Interviewer: A tyrosine on one of the target's helices lies against several binder side chains at once. The target is a nucleotidyltransferase from an unclassified Caudoviricetes phage, possibly just one domain of it.

Target: MTHLADHSAALSFATKRASEDIEAAGFRPLFKQPTGSAFYGKDDPGDYDVLVLIRDSNAPDGHDIFSQGDGMPGYRPNDMLGFIEAMKPLGYADCGEDGNTSGGNTDEEDYHGSWCALRREFAGKTLNILATTDVIWYYRQAASTALCRQMAEEFSIFPGKEEFVGVFRAVREGINPFTGEKED

Starting design, a 90-residue minibinder: MSRIEELRERFLKQKKYLFKLGKEAMELFAKRLKSDDDDDDDDDLDEKAEKIFETLQEVLENMFEIFVELLKFNGKGDPVDFYEIFFGPR

Co-folded model of the target and the binder:
Amino acid sequence: MTHLADHSAALSFATKRASEDIEAAGFRPLFKQPTGSAFYGKDDPGDYDVLVLIRDSNAPDGHDIFSQGDGMPGYRPNDMLGFIEAMKPLGYADCGEDGNTSGGNTDEEDYHGSWCALRREFAGKTLNILATTDVIWYYRQAASTALCRQMAEEFSIFPGKEEFVGVFRAVREGINPFTGEKED
Amino acid sequence: MSRIEELRERFLKQKKYLFKLGKEAMELFAKRLKSDDDDDDDDDLDEKAEKIFETLQEVLENMFEIFVELLKFNGKGDPVDFYEIFFGPR
């Protein structure tokens, strides 16, 4: 007995649209995958979420993954502001202009620096792109996504409920959900 | 066994452990949320939660080291599909 809906077709189209729009904006979507409540099986999600690791199309091959976000010297990819401005003519709005209330526990200092959330109309709902140039950030989001989906499937519980809070916050952001404190 | 396959096997082993820890954390949170008792049980749950979250971070760091090694193959003709690593074959 499961209460989880299957949105895999819509998420596949959303992922393709996000990838095509990012390329049209002059960036490379190096890694991409579905995430969020639709991916976890919410019955009537308001949006389709896509996680993407991006680089400037002119970034050197091979070194751009390791030359940012971890202190390695080398090429620095474009910051999020350049990416956001390039995406706006394609119909995207910056979620950060609304106070970035949808993401929860985000590092406000890194918003526009290493990651952003962009949204547009898509198939009567919202396409939300969680884009980052930080491979560690991407990894944490991907790991949280995998664990939350696997737990939702095993327990037939919609992700985002309090039962999932500790796992989600600990894996994605390194936060103890009982204290709200980030592990250093 | 090839280097890529060895790394994938290690990643999957750590992911299985991560899932086990995640289940324990979720069960602990469910117990904590259902407890209306204002007694010492909540302090014991908080201590267990701290330990589990520390262990989760260690496992995530181990998995990240493997993830970084796998990234080195992504431009070398043996592409690594990270969706497949986290979720398995489609």

What surrounds that tyrosine?

Designer: Target Y139 meets the binder's L60, F64 and F67 on helix 2 and F86 on helix 3. Binder helix 1 runs past target M151, F155 and F178. All structures and outcomes here are computed predictions, and none has been measured.

Interviewer: The first trial makes the binder replacements F19M and M26N. What happens?

Designer: The pair underperforms the start in silico by a wide margin, with no reliable placement on the target. Binder F19 originally rests on target L147 and Q150, and M26 on target M151, E163 and F164. Polar asparagine probably suits that largely oily patch poorly, though losing the ring at 19 may also matter.

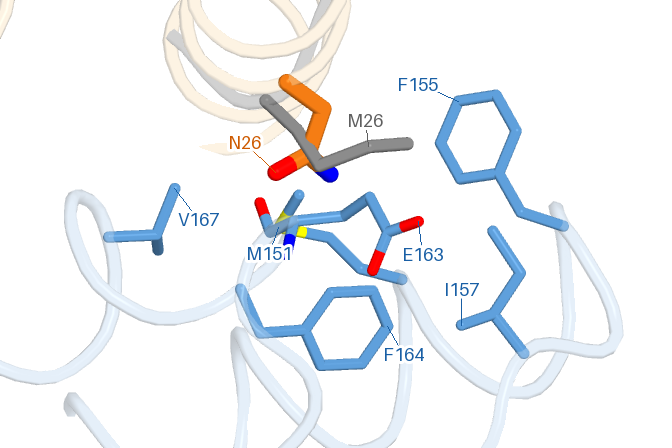
M26N laid onto the earlier pose near target M151, E163 and F164, with the old side chain gray, the new one orange and target residues blue. The close-ups each come from a single predicted structure, whose polar contacts are dashed; the text counts only contacts that most of the models share.

Interviewer: What about L18K, E54D and F86E?

Designer: They underperform badly in silico, and the binding mode becomes uncertain. L18 only grazes the target and E54 has no stable partner, whereas F86 covers target Y139, A142, A143 and A146. Putting a charge on that nonpolar surface is the likeliest problem.

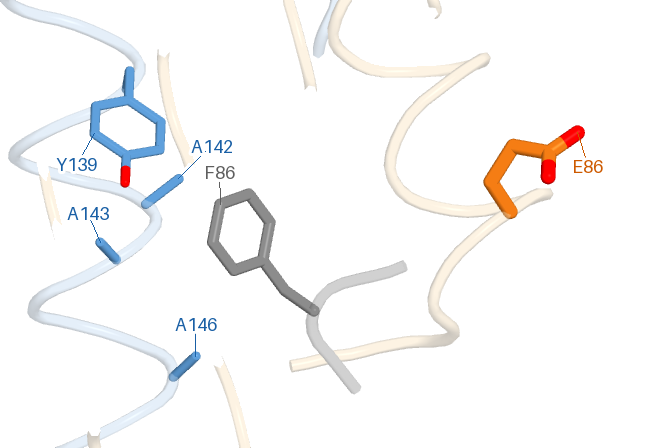
F86E laid onto the earlier pose beside target Y139, A142, A143 and A146.

Interviewer: And F29E with F64K?

Designer: This trial underperforms heavily in silico, again without a dependable pose. F29 lies against target G166, P177 and F178, and F64 against target I136 and Y139. Both rings give way to charges, which are costly to bury, so either could be responsible.

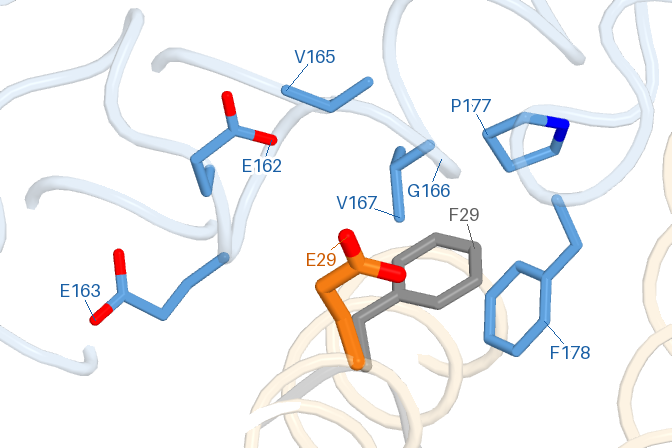
F29E laid onto the earlier pose near target G166, P177 and F178.

Interviewer: How do D46E, L60F and F87M fare?

Designer: They underperform by a large margin in silico, and no convincing complex forms. D46 is peripheral, L60 sits against target R140 and V171, and F87 meets target Q33, F39, T145 and A146. A rigid ring may crowd position 60, but that is a guess.

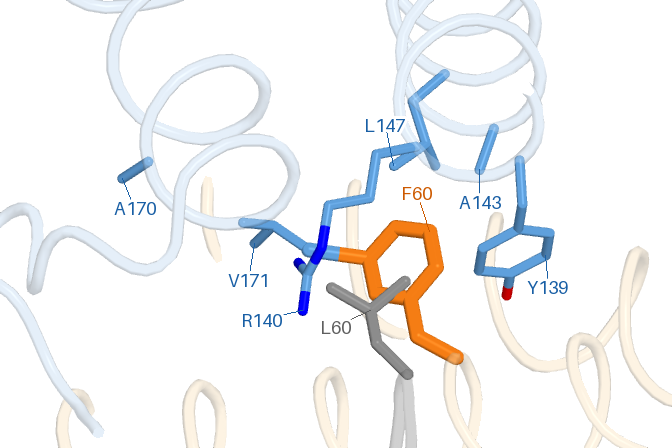
L60F among target Y139, R140, A143 and V171.

Interviewer: Next come F29T and R32Y.

Designer: Together they outperform the start in silico and become the working design. T29 gives up the old ring's contacts and touches target E163, while Y32 settles against target F178, which arginine only brushed. Binder F53 also reaches that ring. The aromatic contact plausibly moves to new partners, though neither replacement is tested alone.

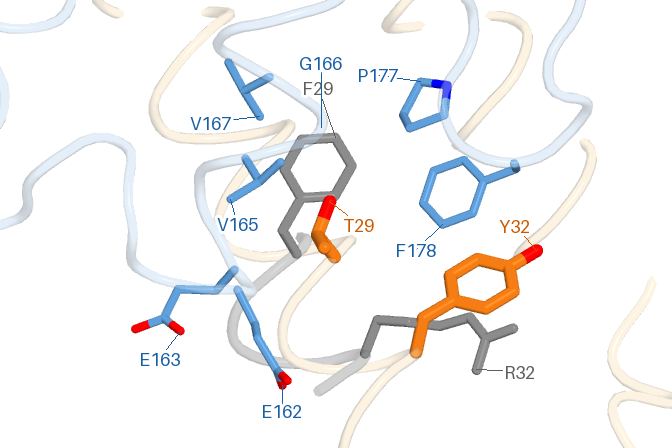
F29T and R32Y near target E163, P177 and F178.

Interviewer: What do A49S and V68L do?

Designer: In silico they underperform the working design severely. S49 still touches target F178, but L68 loses valine's contact with target F66, and helix 1 sheds contacts with target I157, E163 and V167. Leucine's different shape may unsettle the fit, or a hydroxyl may suit F178 poorly.

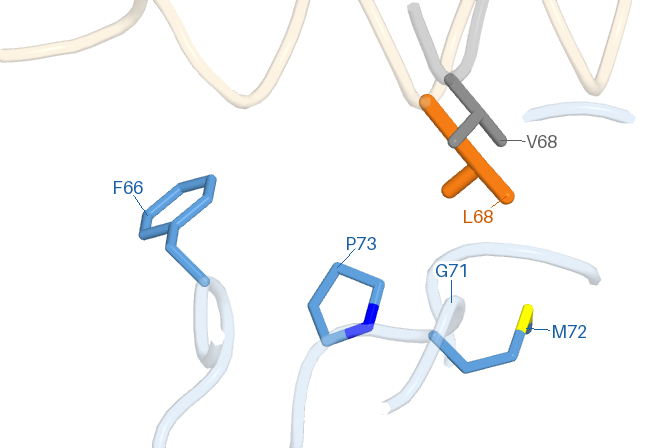
V68L near target F66, M72 and P73.

Interviewer: What about E27L with F87N?

Designer: That combination outperforms the working design in silico, and both replacements carry forward. N87 gives up target T145 and A146 but keeps F39, hydrogen-bonds to Q33 and makes a backbone hydrogen bond with R149. An amide seems to suit this partly polar spot. Position 27 has no lasting target contact before or after, though leucine could help by favoring the helix.

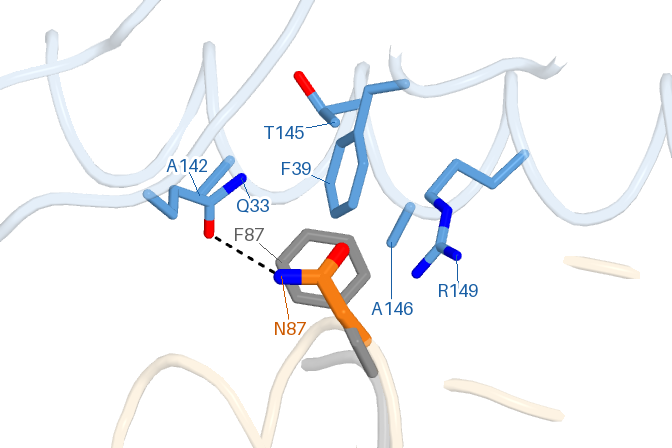
F87N beside target Q33, F39 and R149.

Interviewer: Then L60M and F67Y?

Designer: They underperform in silico, so both are dropped. M60 touches more of the target, adding side-chain contact with Y139 and A143. Y67, however, leaves target V135 and Y139 and only skims F31, and binder N87 loses its bond to target Q33. The added hydroxyl may displace the ring from a nonpolar seat.

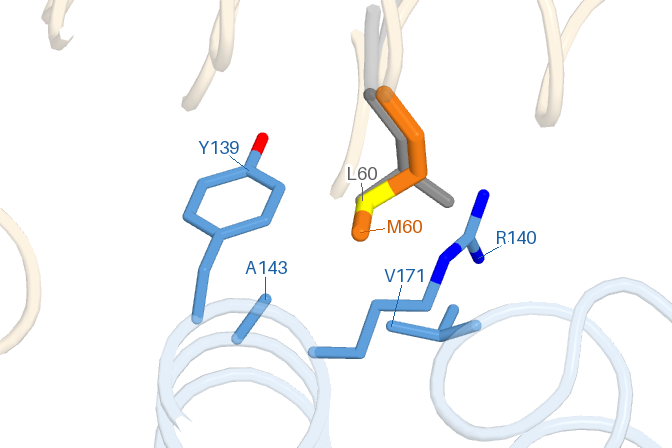
L60M among target Y139, R140, A143 and V171.

Interviewer: How about Q57M, F86V and R90H?

Designer: The result is a large underperformance in silico. M57 exchanges hydrogen bonds to target R140 and the A170 backbone for packing against A170, G174 and E183. V86 keeps target A142 but loses Y139 and A143, and H90 loses an already marginal contact. Valine looks too short to fill in for the ring, although the lost hydrogen bonds could contribute.

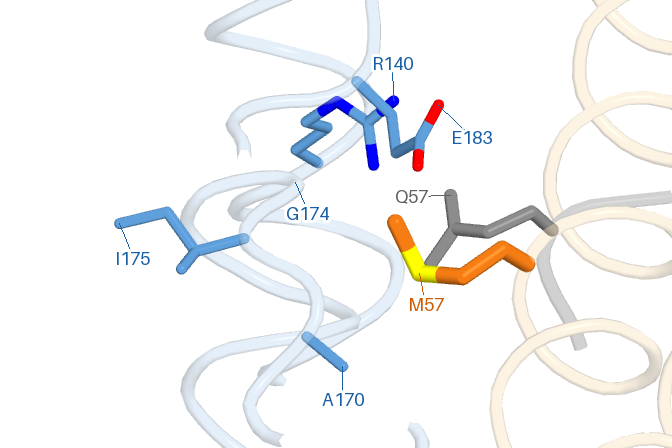
Q57M near target R140, A170, G174 and E183.

Interviewer: The next trial combines A49L, Q57F and N74W.

Designer: It outperforms the working design in silico and takes its place. L49 keeps target F178 with a larger side chain. F57 trades glutamine's hydrogen bonds for contact with target A170, G174 and E183. W74 spreads across target L30, F31 and I65, where asparagine reached only F31. Binder F19 also shifts toward target M151, E154 and F155. Broader nonpolar coverage is a reasonable explanation, with the credit shared.

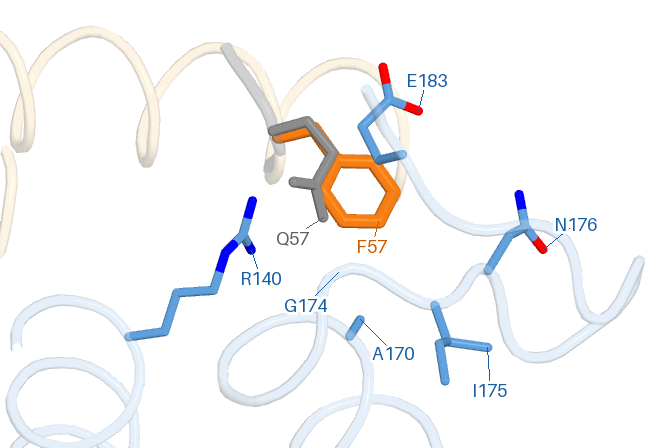
Q57F near target A170, G174 and E183.

Interviewer: And L49M with L60V?

Designer: They perform about equally to the working design in silico, and it stays as it is. M49 retains target F178. V60 keeps target V171 and the backbone hydrogen bond with Y139, and also leans on that tyrosine. Both positions appear to allow some variation in nonpolar shape.

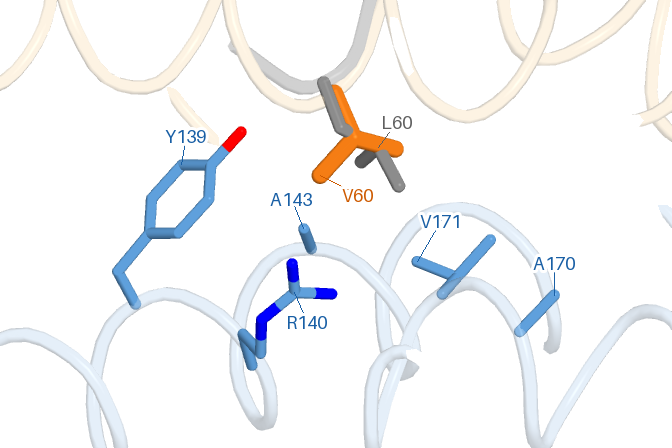
L60V beside target Y139 and V171.

Interviewer: What follows from G22S and F67A?

Designer: The design underperforms sharply in silico. S22 picks up target L147, where glycine only approached V167. A67 cannot reach target V135 or Y139, and binder M63 loses Y139 too. Removing the ring probably leaves a gap, though serine might also crowd the interface.

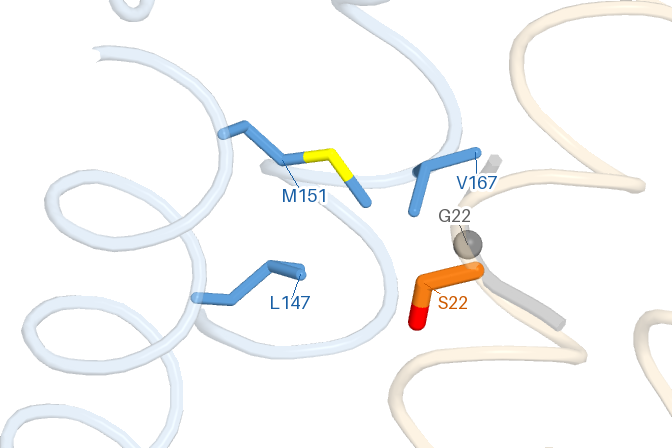
G22S near target L147, M151 and V167.

Interviewer: Now M26E with L49M?

Designer: In silico this underperforms by a long way, and the binder shifts position. M26 nestles among target M151, I157, E163 and F164, but glutamate merely grazes M151. M49 still meets target F178 and was tolerated alongside L60V, which points to M26E. A negative charge among oily residues and beside target E163 is likely unfavorable.

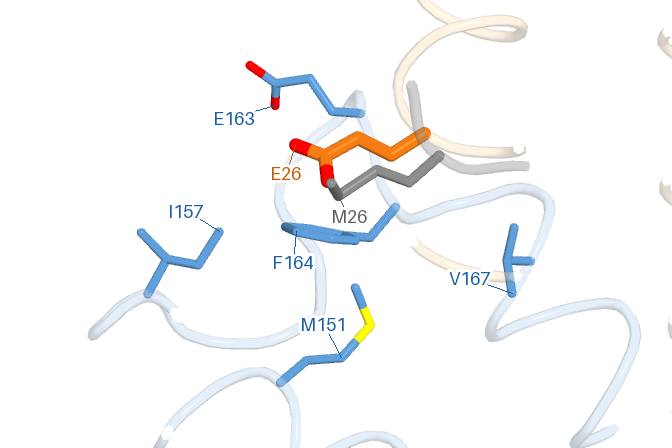
M26E among target M151, I157, E163 and F164.

Interviewer: What about F57L and Y83F?

Designer: They come out level in silico and are not adopted. L57 loses target A170, keeps G174 and E183, and adds I175 and N176. F83 holds target Q33 and F39 while losing P34. Neither the ring at 57 nor the hydroxyl at 83 seems essential.

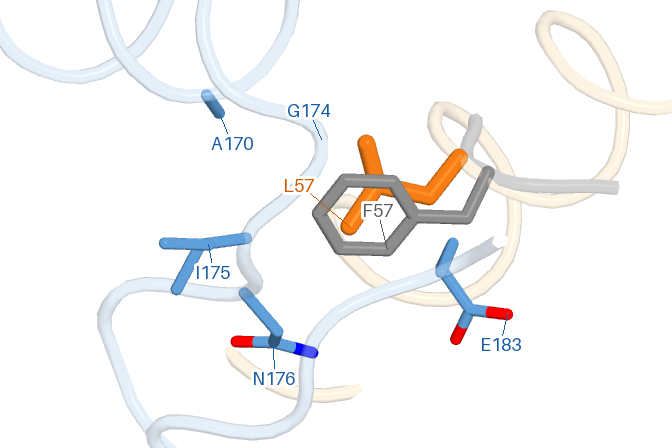
F57L near target G174, I175, N176 and E183.

Interviewer: Suppose K15R joins F57L and Y83F.

Designer: Again the design roughly matches the working design in silico, and nothing carries forward. K15 scarcely reaches target A146, and arginine finds no regular partner. L57 lies along target G174, I175 and N176, while F83 keeps P34 this time. Position 15 appears to contribute little.

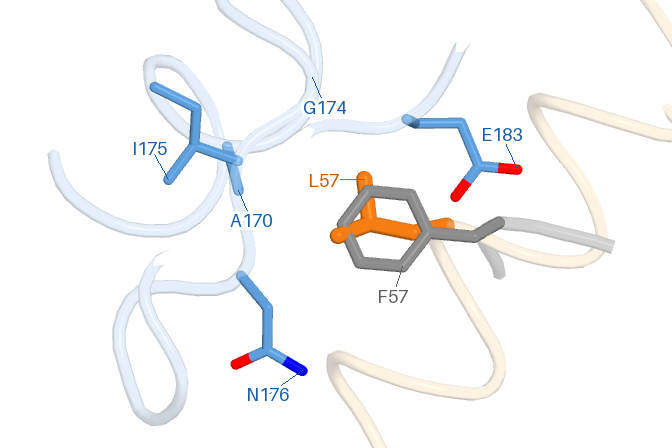
F57L, from the variant with K15R, near target G174, I175 and N176.

Interviewer: How do F53R and W74N turn out?

Designer: They underperform drastically in silico. F53 bridges target V167, A170, P177 and F178, and arginine holds none of them. N74 retreats to target F31 alone. Earlier working designs managed with asparagine there, so F53R is the stronger suspect, though both remove nonpolar contact.

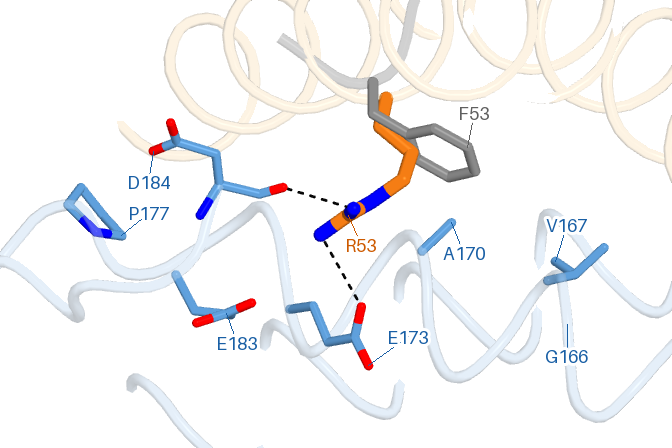
F53R near target V167, A170 and P177.

Interviewer: And F19Y, K23F and M26I?

Designer: The trio is on a par with the working design in silico, so it is set aside. Y19 keeps target Q150 and moves from M151, E154 and F155 to A146 and L147. F23 adds target M151 and I157 to F155, and I26 keeps methionine's partners and adds V167. The patch seems to accept another nonpolar arrangement, but extra contacts bring no evident gain.

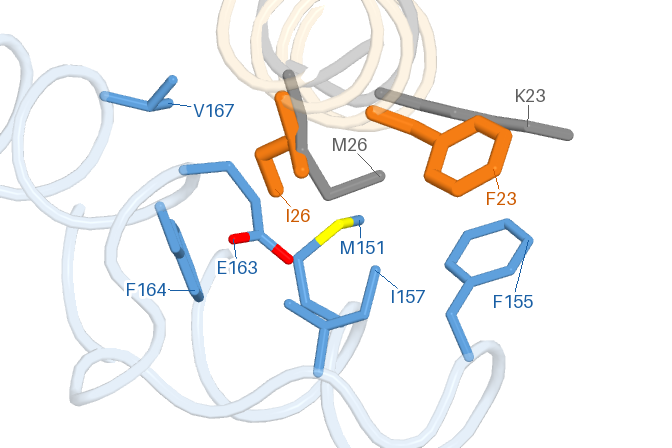
M26I and K23F near target M151, F155, I157 and F164.

Interviewer: What about Y32L, F64L and F82R?

Designer: These underperform in silico and are not kept. L32 loses target F178. L64 preserves contact with target I136 and Y139, including the backbone hydrogen bond, and R82 still touches target F31. The lost F178 contact is the clearest change, but a smaller residue at 64 or a charge at 82 could also cost something.

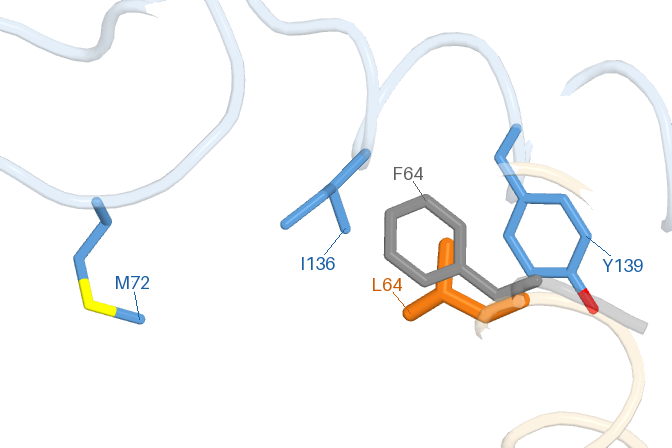
F64L beside target I136 and Y139.

Interviewer: Which design is best overall?

Designer: The one carrying E27L, F29T, R32Y, A49L, Q57F, N74W and F87N. It far outperforms the start in silico, with a confidently predicted interface.

Final design: MSRIEELRERFLKQKKYLFKLGKEAMLLTAKYLKSDDDDDDDDDLDEKLEKIFETLFEVLENMFEIFVELLKFWGKGDPVDFYEIFNGPR

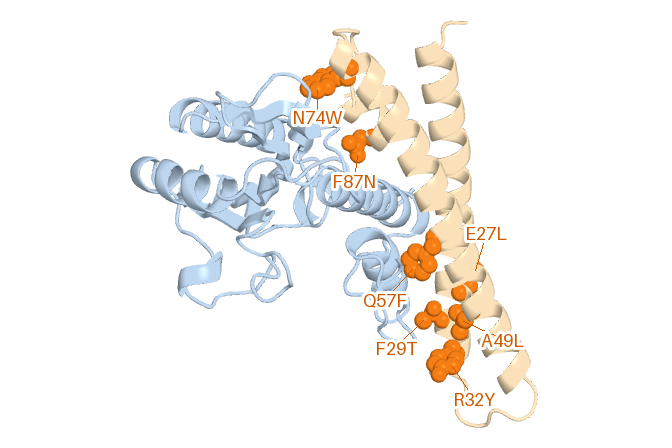
The whole final complex, with the target pale blue, the binder pale orange and side chains that differ from the start as orange spheres.

Interviewer: So what does this target want from a binder?

Designer: The predictions favor broad nonpolar coverage from all three helices, with the caution that every trial combines replacements. Around target Y139, they favor phenylalanine at binder positions 64, 67 and 86, and leucine or valine at 60. The patch at target M151 and F164 suits methionine or isoleucine at 26, with an aromatic residue nearby at 19. Target F178 is best served by F53, Y32 and leucine or methionine at 49, which lets 29 be as small as threonine.

Toward the edges, they favor phenylalanine or leucine at 57, tryptophan at 74 over target L30, F31 and I65, and aromatic rings at 82 and 83. Asparagine at 87 supplies a polar partner for target Q33.

They disfavor designs with polar or charged residues at 26, charges at 53, 64 or 86, or small side chains at 67 or 86. A ring at 60, tyrosine at 67 and leucine at 68 also appear only in designs predicted to bind less well.